# Designing a minibinder against the very short patch repair endonuclease

A tryptophan set in a helix, next to a phenylalanine, is the most distinctive residue of this site on the bacterial very short patch repair endonuclease. The site also takes in nearby loops and the target's N-terminal helix and tail.

Target sequence: MADILTPEQRSYCMSRIQGKDTKPELTVRKIARALGFRYRLHAKSLPGTPDLVFSSRRKVIFVHGCFWHRHSCRYGQVEPKTRREFWLNKLQGNVARDRRNIRNLHRLDWRVLTIWECQTRNPIVLARRLKRFIDAD

Starting binder, a 92-residue minibinder: GIEDRVVELTEEKVIKFAKFFKKLLKELKTMSLFELFDLLEDFLSVFYDVPIEEVYELSDEEFDKAIEKAFDILDKKYVLKDGKLIPKSELQ

Here is the predicted structure of the unmutated complex.
């Protein structure tokens, strides 16, 4: 007997509208671990609760959805056809908060990398980007 | 809230729900989030018999609860087969 939606399909639908799709973050975590780096997850004591924290190196990584954080790529530059003011206000609020969090982290002498969802598709390029940031003096 | 409303599942509405689920299942991974929200908002307006403007005023939590409740009700009563919602009572 087939349900209309599988539990997996239902969960995915809900995760999309809640902005909780964890696949890009999990990809970054897996590659950082494979490269041999140690990190903490979701440090609530830091501005914006960065997704990965490399405390000994004083570095943090945010993994952002391109839609929700309005990345400059094609996935972040989609425009609403309905409820334009509502959507632009909601998404621009996220952008403003992201900028404040980065500024506050810089004031605390943290170095910050933002990995966008679209940048997690090529694991070789992602690994190089992560290694360059984390290894830098 | 809206999820507490007593809903009538008329034949006309069930036909609309079948079209909604067909599109959702086909395009869930590829449609833009704007398209997904538009689709879900239209679905809730039909399911709960409320004007679309009332759906637009839902908080994020109310929106999520309304979707979960509507999916629960339809999953309990129907299966999707050949593009139609068929009552489970007709299957056994």
């Amino acid at each position: 007997m087939a349900d209309i939606l599988t539990p997996e399909q239902r969960s995915y639908c809900m995760s999309r509208i809640q902005g909780k799709d964890t696949k890009p973050e999990l990809t970054v975590r897996k590659i950082a671990r494979a490269l041999g780096f140690r990190y903490r997850l979701h440090a609530k004591s830091l501005p914006g609760t960065p997704d990965l924290v490399f405390s000994s190196r004083r570095k943090v990584i945010f993994v952002h959805g391109c839609f929700w954080h309005r990345h400059s790529c094609r996935y972040g530059q989609v425009e609403p056809k309905t409820r334009r003011e509502f959507w632009l206000n909601k998404l621009q609020g996220n952008v403003a908060r992201d900028r404040r969090n980065i500024r506050n982290l810089h004031r605390l002498d943290w170095r910050v990398l933002t990995i966008w969802e679209c940048q997690t598709r090529n694991p070789i390029v992602l690994a190089r980007r992560l290694k360059r940031f984390i290894d830098a003096d | 809230g809206i999820e507490d409303r007593v809903v009538e599942l008329t034949e006309e509405k069930v036909i609309k729900f079948a079209k909604f689920f067909k599109k959702l299942l086909k395009e869930l991974k590829t449609m833009s989030l704007f398209e997904l929200f538009d689709l879900l908002e239209d679905f809730l307006s039909v399911f709960y018999d409320v004007p679309i403007e009332e759906v637009y005023e839902l908080s994020d939590e109310e929106f999520d609860k309304a979707i979960e409740k509507a999916f629960d009700i339809l999953d309990k009563k129907y299966v999707l087969k050949d593009g139609k919602l068929i009552p489970k009572s007709e299957l056994q």

Every structure and outcome here is computed, and none has been checked by experiment.

The tryptophan is target W87, which meets the binder's helix 2. Binder helices 1 and 4 and a pair of strands lie along the target's N-terminal region. Each trial edits the binder and is compared with the parent sequence, the best design up to that point.

## Trial 1: E68M and F71L

With E68M and F71L, both in helix 4, the design is expected to bind about as well as the parent sequence. Methionine gives up the glutamate's salt bridge and hydrogen bond to target R10 but still rests against target M14. Leucine reaches target L5 and R10, as the phenylalanine does. That salt bridge seems dispensable in this combination. Neither edit is kept.

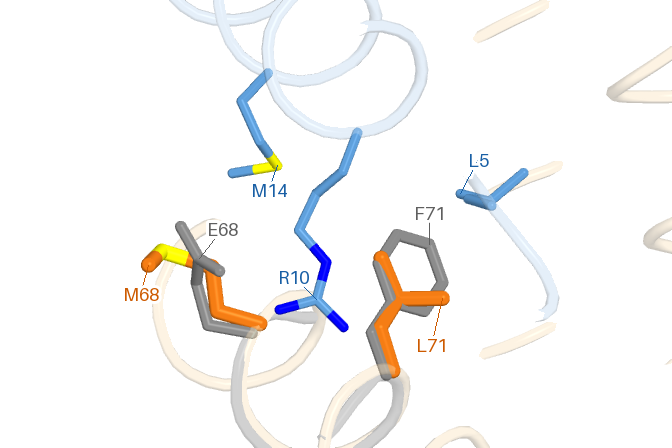
E68M and F71L beside target L5, R10 and M14, with old side chains in gray, new ones in orange and target residues in blue. Here and below, any dashes link polar atoms that lie close in one sampled model; the text counts only contacts that most of the models share.

## Trial 2: F34K and E68M

Combining F34K in helix 2 with E68M gives what is expected to be a much weaker binder. No reliable bound arrangement emerges, so the new contacts are unknown. In the parent sequence, F34 nestles among target F67, V78, E79, P80 and W87, a mostly nonpolar pocket that would suit a lysine poorly. E68M is tolerated in trial 1, which casts suspicion on F34K, though it is not tested alone. Both are dropped.

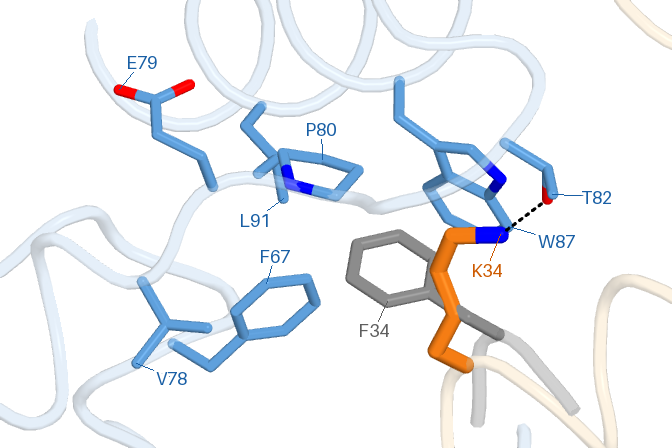
F34K with target F67, V78, E79, P80, W87 and L91.

## Trial 3: L25F and L33N

L25F in helix 1 and L33N in helix 2 leave predicted binding essentially unchanged. Position 25 shifts its contact from target L5 to Q9. At position 33, the leucine lies against target R16, F67 and W68, whereas asparagine hydrogen-bonds to R16, stays against F67 and loses W68. The polar bond may offset the lost packing. The parent sequence stands.

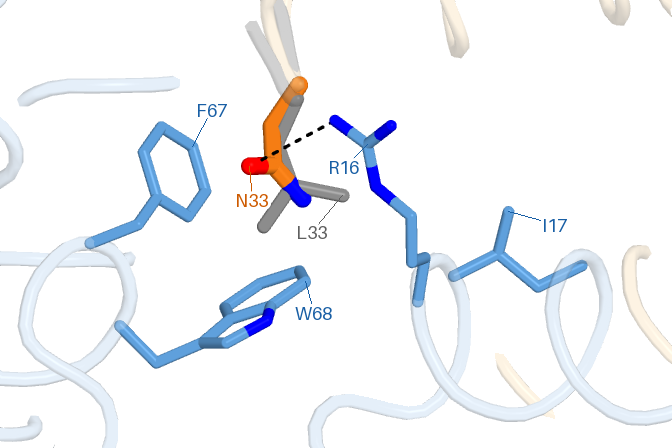
L33N among target R16, I17, F67 and W68.

## Trial 4: V79M

V79M, in strand 1, is expected to make neither a stronger nor a weaker binder. Valine only grazes target M1, A2 and I4, and methionine likewise brushes A2 and I4. The longer side chain apparently finds nothing to fill at this edge, and it is not retained.

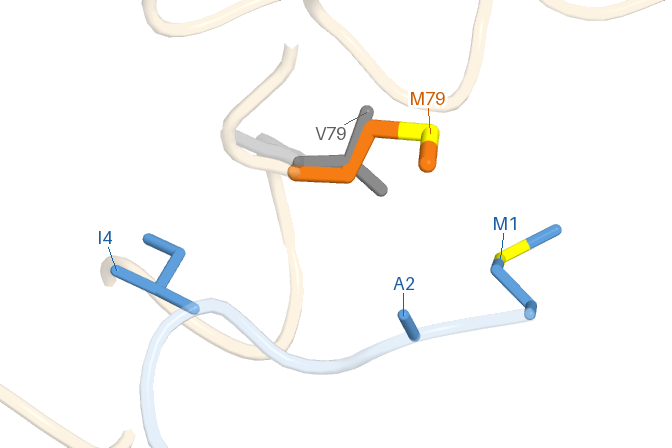
V79M near target M1, A2 and I4.

## Trial 5: S32K and L74I

The design carrying S32K, in the loop before helix 2, and L74I, in helix 4, is predicted to match the parent sequence. Before and after, position 32 has only glancing contact with target R16, and position 74 with target I4. Both seem too peripheral for these swaps to matter, and neither goes forward.

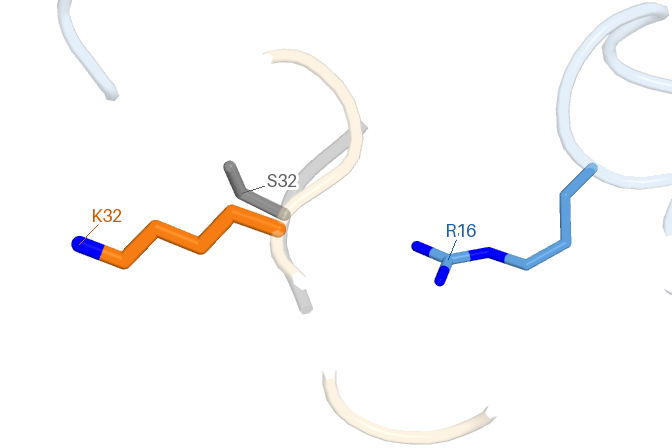
S32K beside target R16.

## Trial 6: L33I and D64F

L33I in helix 2 together with D64F in helix 4 is expected to yield a stronger binder. Isoleucine keeps the contacts with target F67 and W68 while drawing back from R16. Phenylalanine gives up the aspartate's hydrogen bond to target Q18, still touches M14 and Q18, and adds I17. Binder F63 and I67 lose their contacts with target I17 and M14, respectively.

A ring plausibly suits that greasy helix face better than a carboxylate, but the credit cannot be divided between the edits. Both enter the parent sequence.

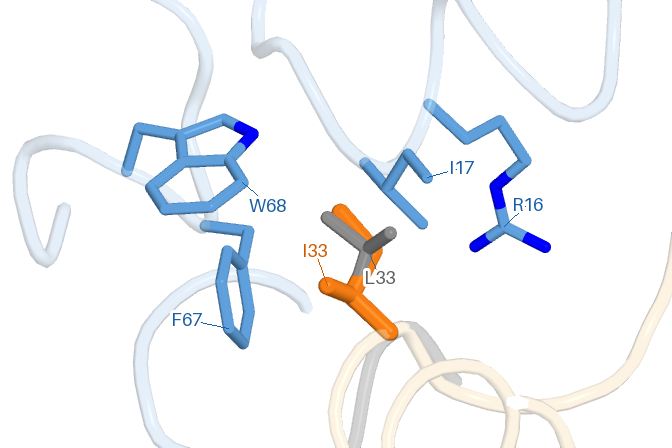
L33I with target R16, I17, F67 and W68.

## Trial 7: K29G and Y56E

A weaker binder is expected from K29G, in the loop after helix 1, with Y56E in helix 3. Glycine lacks the side chain that lysine lays against target Y12. Glutamate still touches target R83, but the tyrosine's backbone hydrogen bond is gone and no salt bridge replaces it. Binder D38 also loses its hydrogen bond to target T82. Either edit could be responsible, and both are discarded.

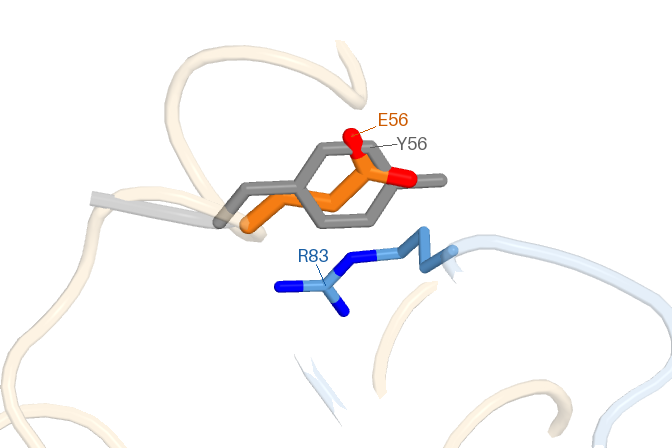
Y56E next to target R83.

## Trial 8: I33D

I33D, alone in helix 2, is expected to make a far weaker binder. Aspartate gains a salt bridge to target R16 and keeps F67, but loses the isoleucine's contact with W68. Further away, binder L36 leaves target I17, and binder E68 loses its salt bridge to target R10.

Neutral asparagine also loses W68 in trial 3, without an overall penalty. The likely problem is therefore the charge, which is costly to strip of water beside aromatic rings even with an arginine nearby. I33 stays.

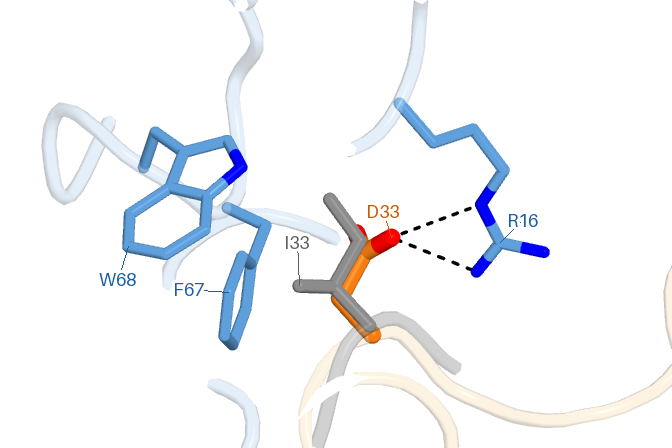
I33D with target R16, F67 and W68.

## Trial 9: E41Q

With E41Q in helix 2, the design is expected to be a stronger binder. The glutamate's salt bridge to target R83 becomes a hydrogen bond, and the glutamine also settles against target F86. Nearby, binder F37 gains target F86 and K90, and binder D38 moves against R83.

A neutral amide may sit more easily beside the F86 ring while still satisfying the arginine. The gain belongs to this single edit, which joins the parent sequence.

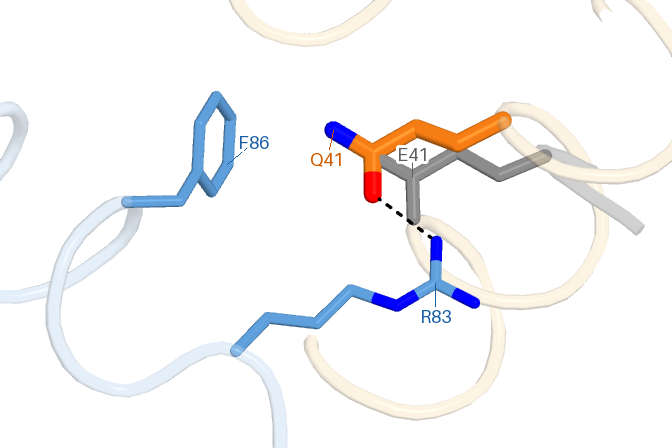
E41Q beside target R83 and F86.

## Trial 10: D38W and D72R

Making D38W in helix 2 and D72R in helix 4 is expected to produce a much weaker binder. D38 hydrogen-bonds to target T82 and R83 and forms a salt bridge with R83, while tryptophan merely leans on R83. D72 pairs with target R10, but arginine finds no lasting partner, and binder E68 loses its bonds to R10 too.

Polar links thus fail on both sides of the site, perhaps worsened by repulsion between binder R72 and target R10. The shares of the two edits are unknown, and both are rejected.

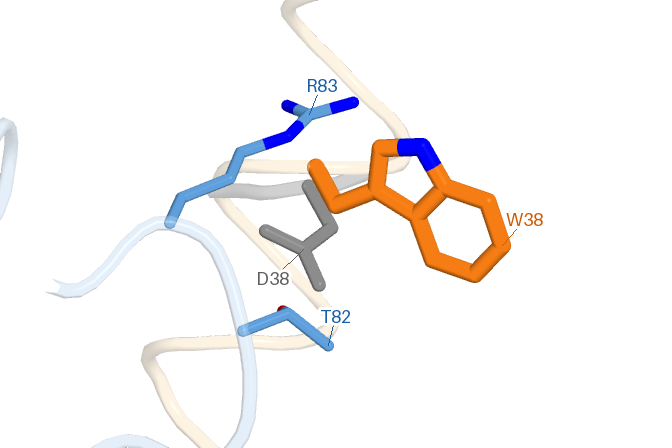
D38W with target T82 and R83.

## Trial 11: F37Y and Q41Y

Placing two tyrosines in helix 2, F37Y and Q41Y, has little effect on predicted binding. Y37 keeps target I17, W68 and W87 and adds a hydrogen bond to the backbone of Q18, but loses F86 and K90. Y41 trades the hydrogen bond to target R83 for contact with W87, and still meets F86. Gains and losses appear to cancel, so the parent sequence is unchanged.

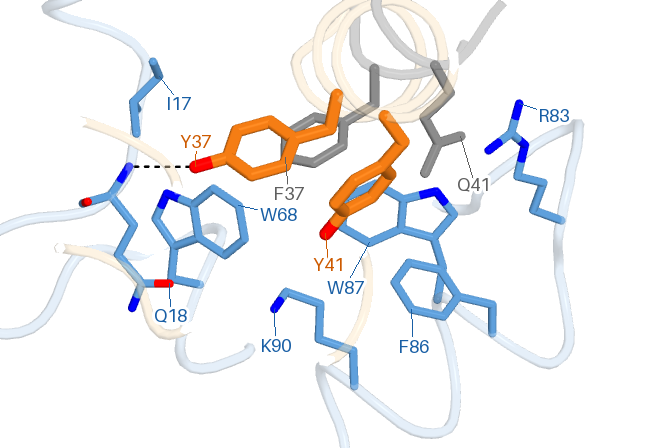
F37Y and Q41Y among target I17, Q18, W68, R83, F86, W87 and K90.

## Trial 12: L80V

The strand 1 edit L80V is expected to give an equally good binder. Valine keeps the contact with target I4, and its backbone hydrogen-bonds to that of target A2. Meanwhile, binder D75 loses its bonds to target I4 and R10. The target's tail seems to rearrange without net benefit, and L80 remains.

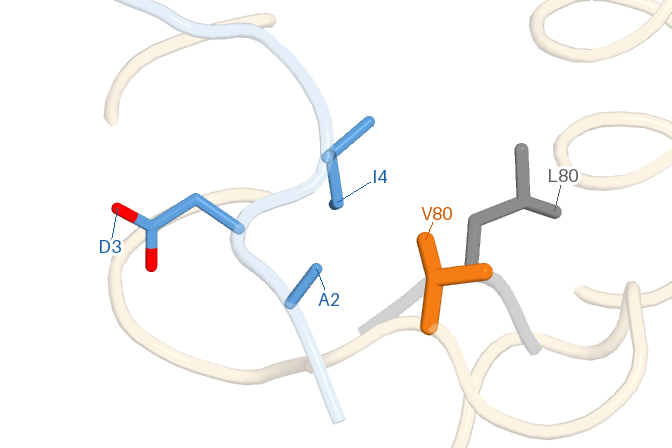
L80V along target A2, D3 and I4.

## Trial 13: F37V and Y78L

F37V in helix 2, paired with Y78L in strand 1, leaves the predicted strength about where it is. Valine holds target I17 and W87 but no longer reaches W68, F86 or K90. Position 78 only skims target I4 in either form. The contacts do not clearly explain why losing so much packing costs so little, although I17 and W87 may be the partners that count. Neither edit is adopted.

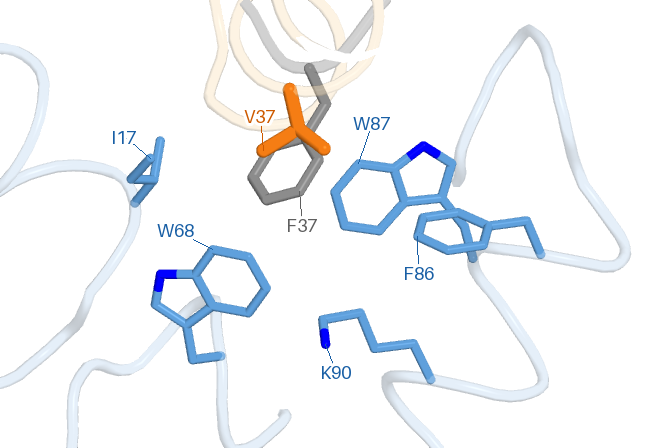
F37V with target I17, W68, F86, W87 and K90.

## Trial 14: L80R

Predicted binding holds steady with L80R in strand 1. Arginine lies against target I4 as leucine does, presumably through the nonpolar stem of its side chain. Taken with L80V, this suggests a permissive position where a charge can remain in water. The edit is set aside.

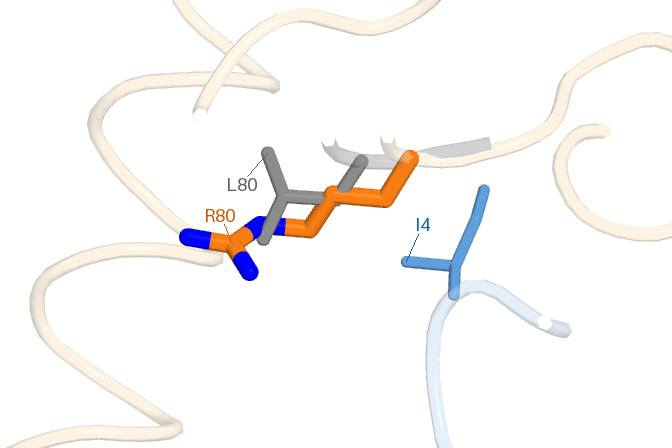
L80R against target I4.

## Trial 15: L28Q

L28Q, in the loop after helix 1, is expected to be no stronger or weaker a binder than the parent sequence. Leucine contacts target Q9, Y12 and C13. Glutamine keeps Y12 and C13 and adds hydrogen bonds to the backbone of Q9 and C13, while the position's own backbone stays bonded to target R16. The new bonds may only repay the cost of taking an amide out of water. It is not carried forward.

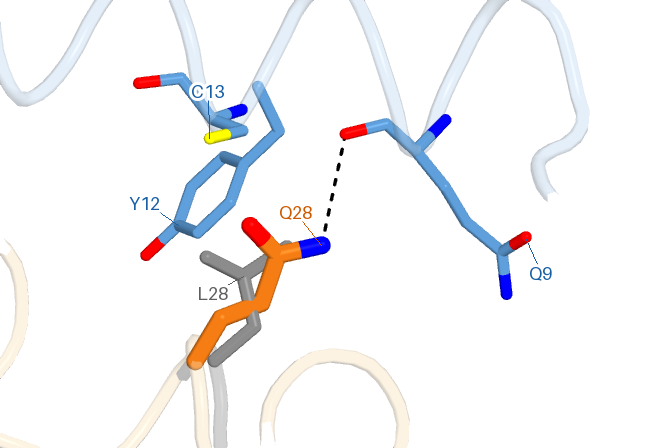
L28Q beside target Q9, Y12 and C13.

## Trial 16: L24K and L85F

Together, L24K in helix 1 and L85F in strand 2 are expected to make a weaker binder. L24 rests on target L5, whereas lysine makes no persistent contact. Phenylalanine at 85 preserves the contact with target I4. Binder L28 and I33 also lose their interactions with target R16. Less nonpolar cover for L5 is a plausible cause, but the edits are not separated. Both are left behind.

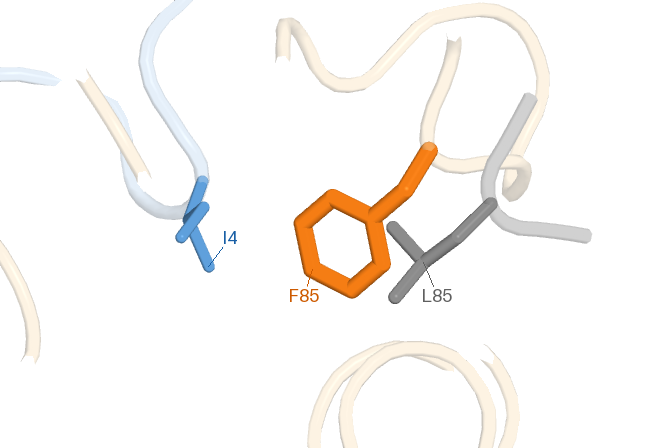
L85F next to target I4.

## Trial 17: L28M and F63H

The design with L28M in the loop after helix 1 and F63H in helix 4 is expected to be a stronger binder. Methionine keeps target Q9 and Y12 and the backbone hydrogen bond to R16, while contact with target C13 passes to binder L24. F63 only brushes target I17, and histidine has no regular contact. Elsewhere, binder F34 gains target L91, and binder D38 hydrogen-bonds to target W87.

These shifts also appear in trials that bring no gain, so the contacts leave the improvement unexplained. Both edits enter the parent sequence.

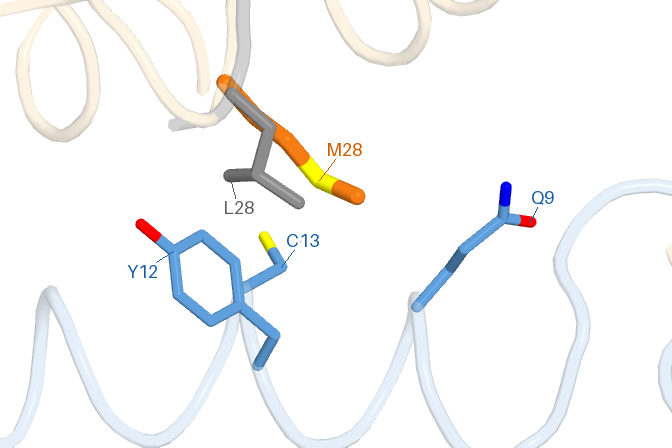
L28M with target Q9, Y12 and C13.

## Trial 18: Q41Y and D75N

From Q41Y in helix 2 and D75N in helix 4 comes a design expected to be a weaker binder. Tyrosine again gives up the hydrogen bond to target R83 and lies against F86 and W87. Asparagine keeps the hydrogen bond to the backbone of target I4, adds one to L5 and touches D3, but loses the salt bridge to R10.

Q41Y alongside F37Y and the loss of this salt bridge in trial 12 are each tolerated, so neither is a sufficient explanation by itself. The edits are not kept.

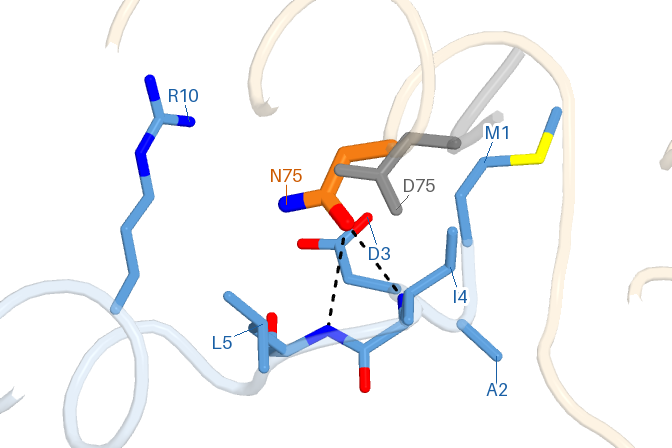
D75N with target M1, A2, D3, I4, L5 and R10.

## The resulting design

The best design is that of trial 17, carrying L28M, L33I, E41Q, F63H and D64F. It is expected to be a much stronger binder than the starting design, and its interface is predicted with confidence.

Final sequence: GIEDRVVELTEEKVIKFAKFFKKLLKEMKTMSIFELFDLLQDFLSVFYDVPIEEVYELSDEEHFKAIEKAFDILDKKYVLKDGKLIPKSELQ

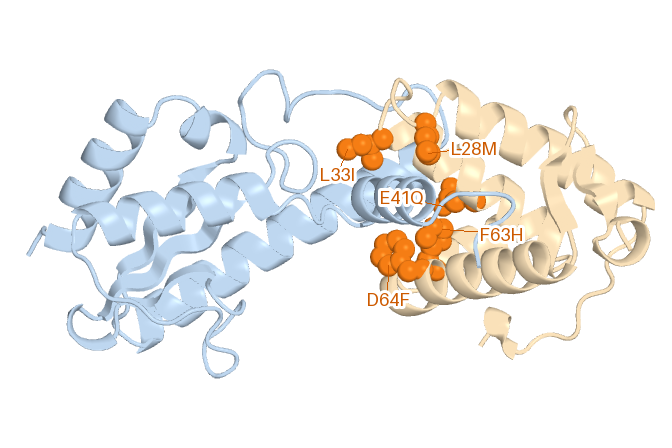
The whole final complex, with the target in pale blue, the binder in pale orange and side chains that differ from the start as orange spheres.

## What this target wants from a binder

The predictions favor a largely nonpolar helix 2 against the target's aromatic cluster. Binder F34 fills the pocket by target F67, P80 and W87, and I33 meets target F67 and W68. Position 37 covers target I17 and W87, with phenylalanine, tyrosine or valine all tolerated in the combinations tried. Beside them, the favored designs have aspartate at 38 for target T82 and R83, and glutamine rather than glutamate at 41 for target R83 and F86.

Along the target's N-terminal region, they place nonpolar side chains at binder 21, 24 and 25 around target L5, methionine at 28 by target Y12, and phenylalanine at 64 over target M14 and I17. Binder E68, D72 and D75 surround target R10, though not every salt bridge seems necessary. Edits at binder 32, 74, 78, 79 and 80 make little predicted difference.

The clearest thing to avoid is a negative charge at 33, even one that forms a salt bridge. On evidence from paired edits, the predictions also disfavor lysine at 24 or 34, replacing D38 and D72 with tryptophan and arginine, and giving up both K29 and Y56.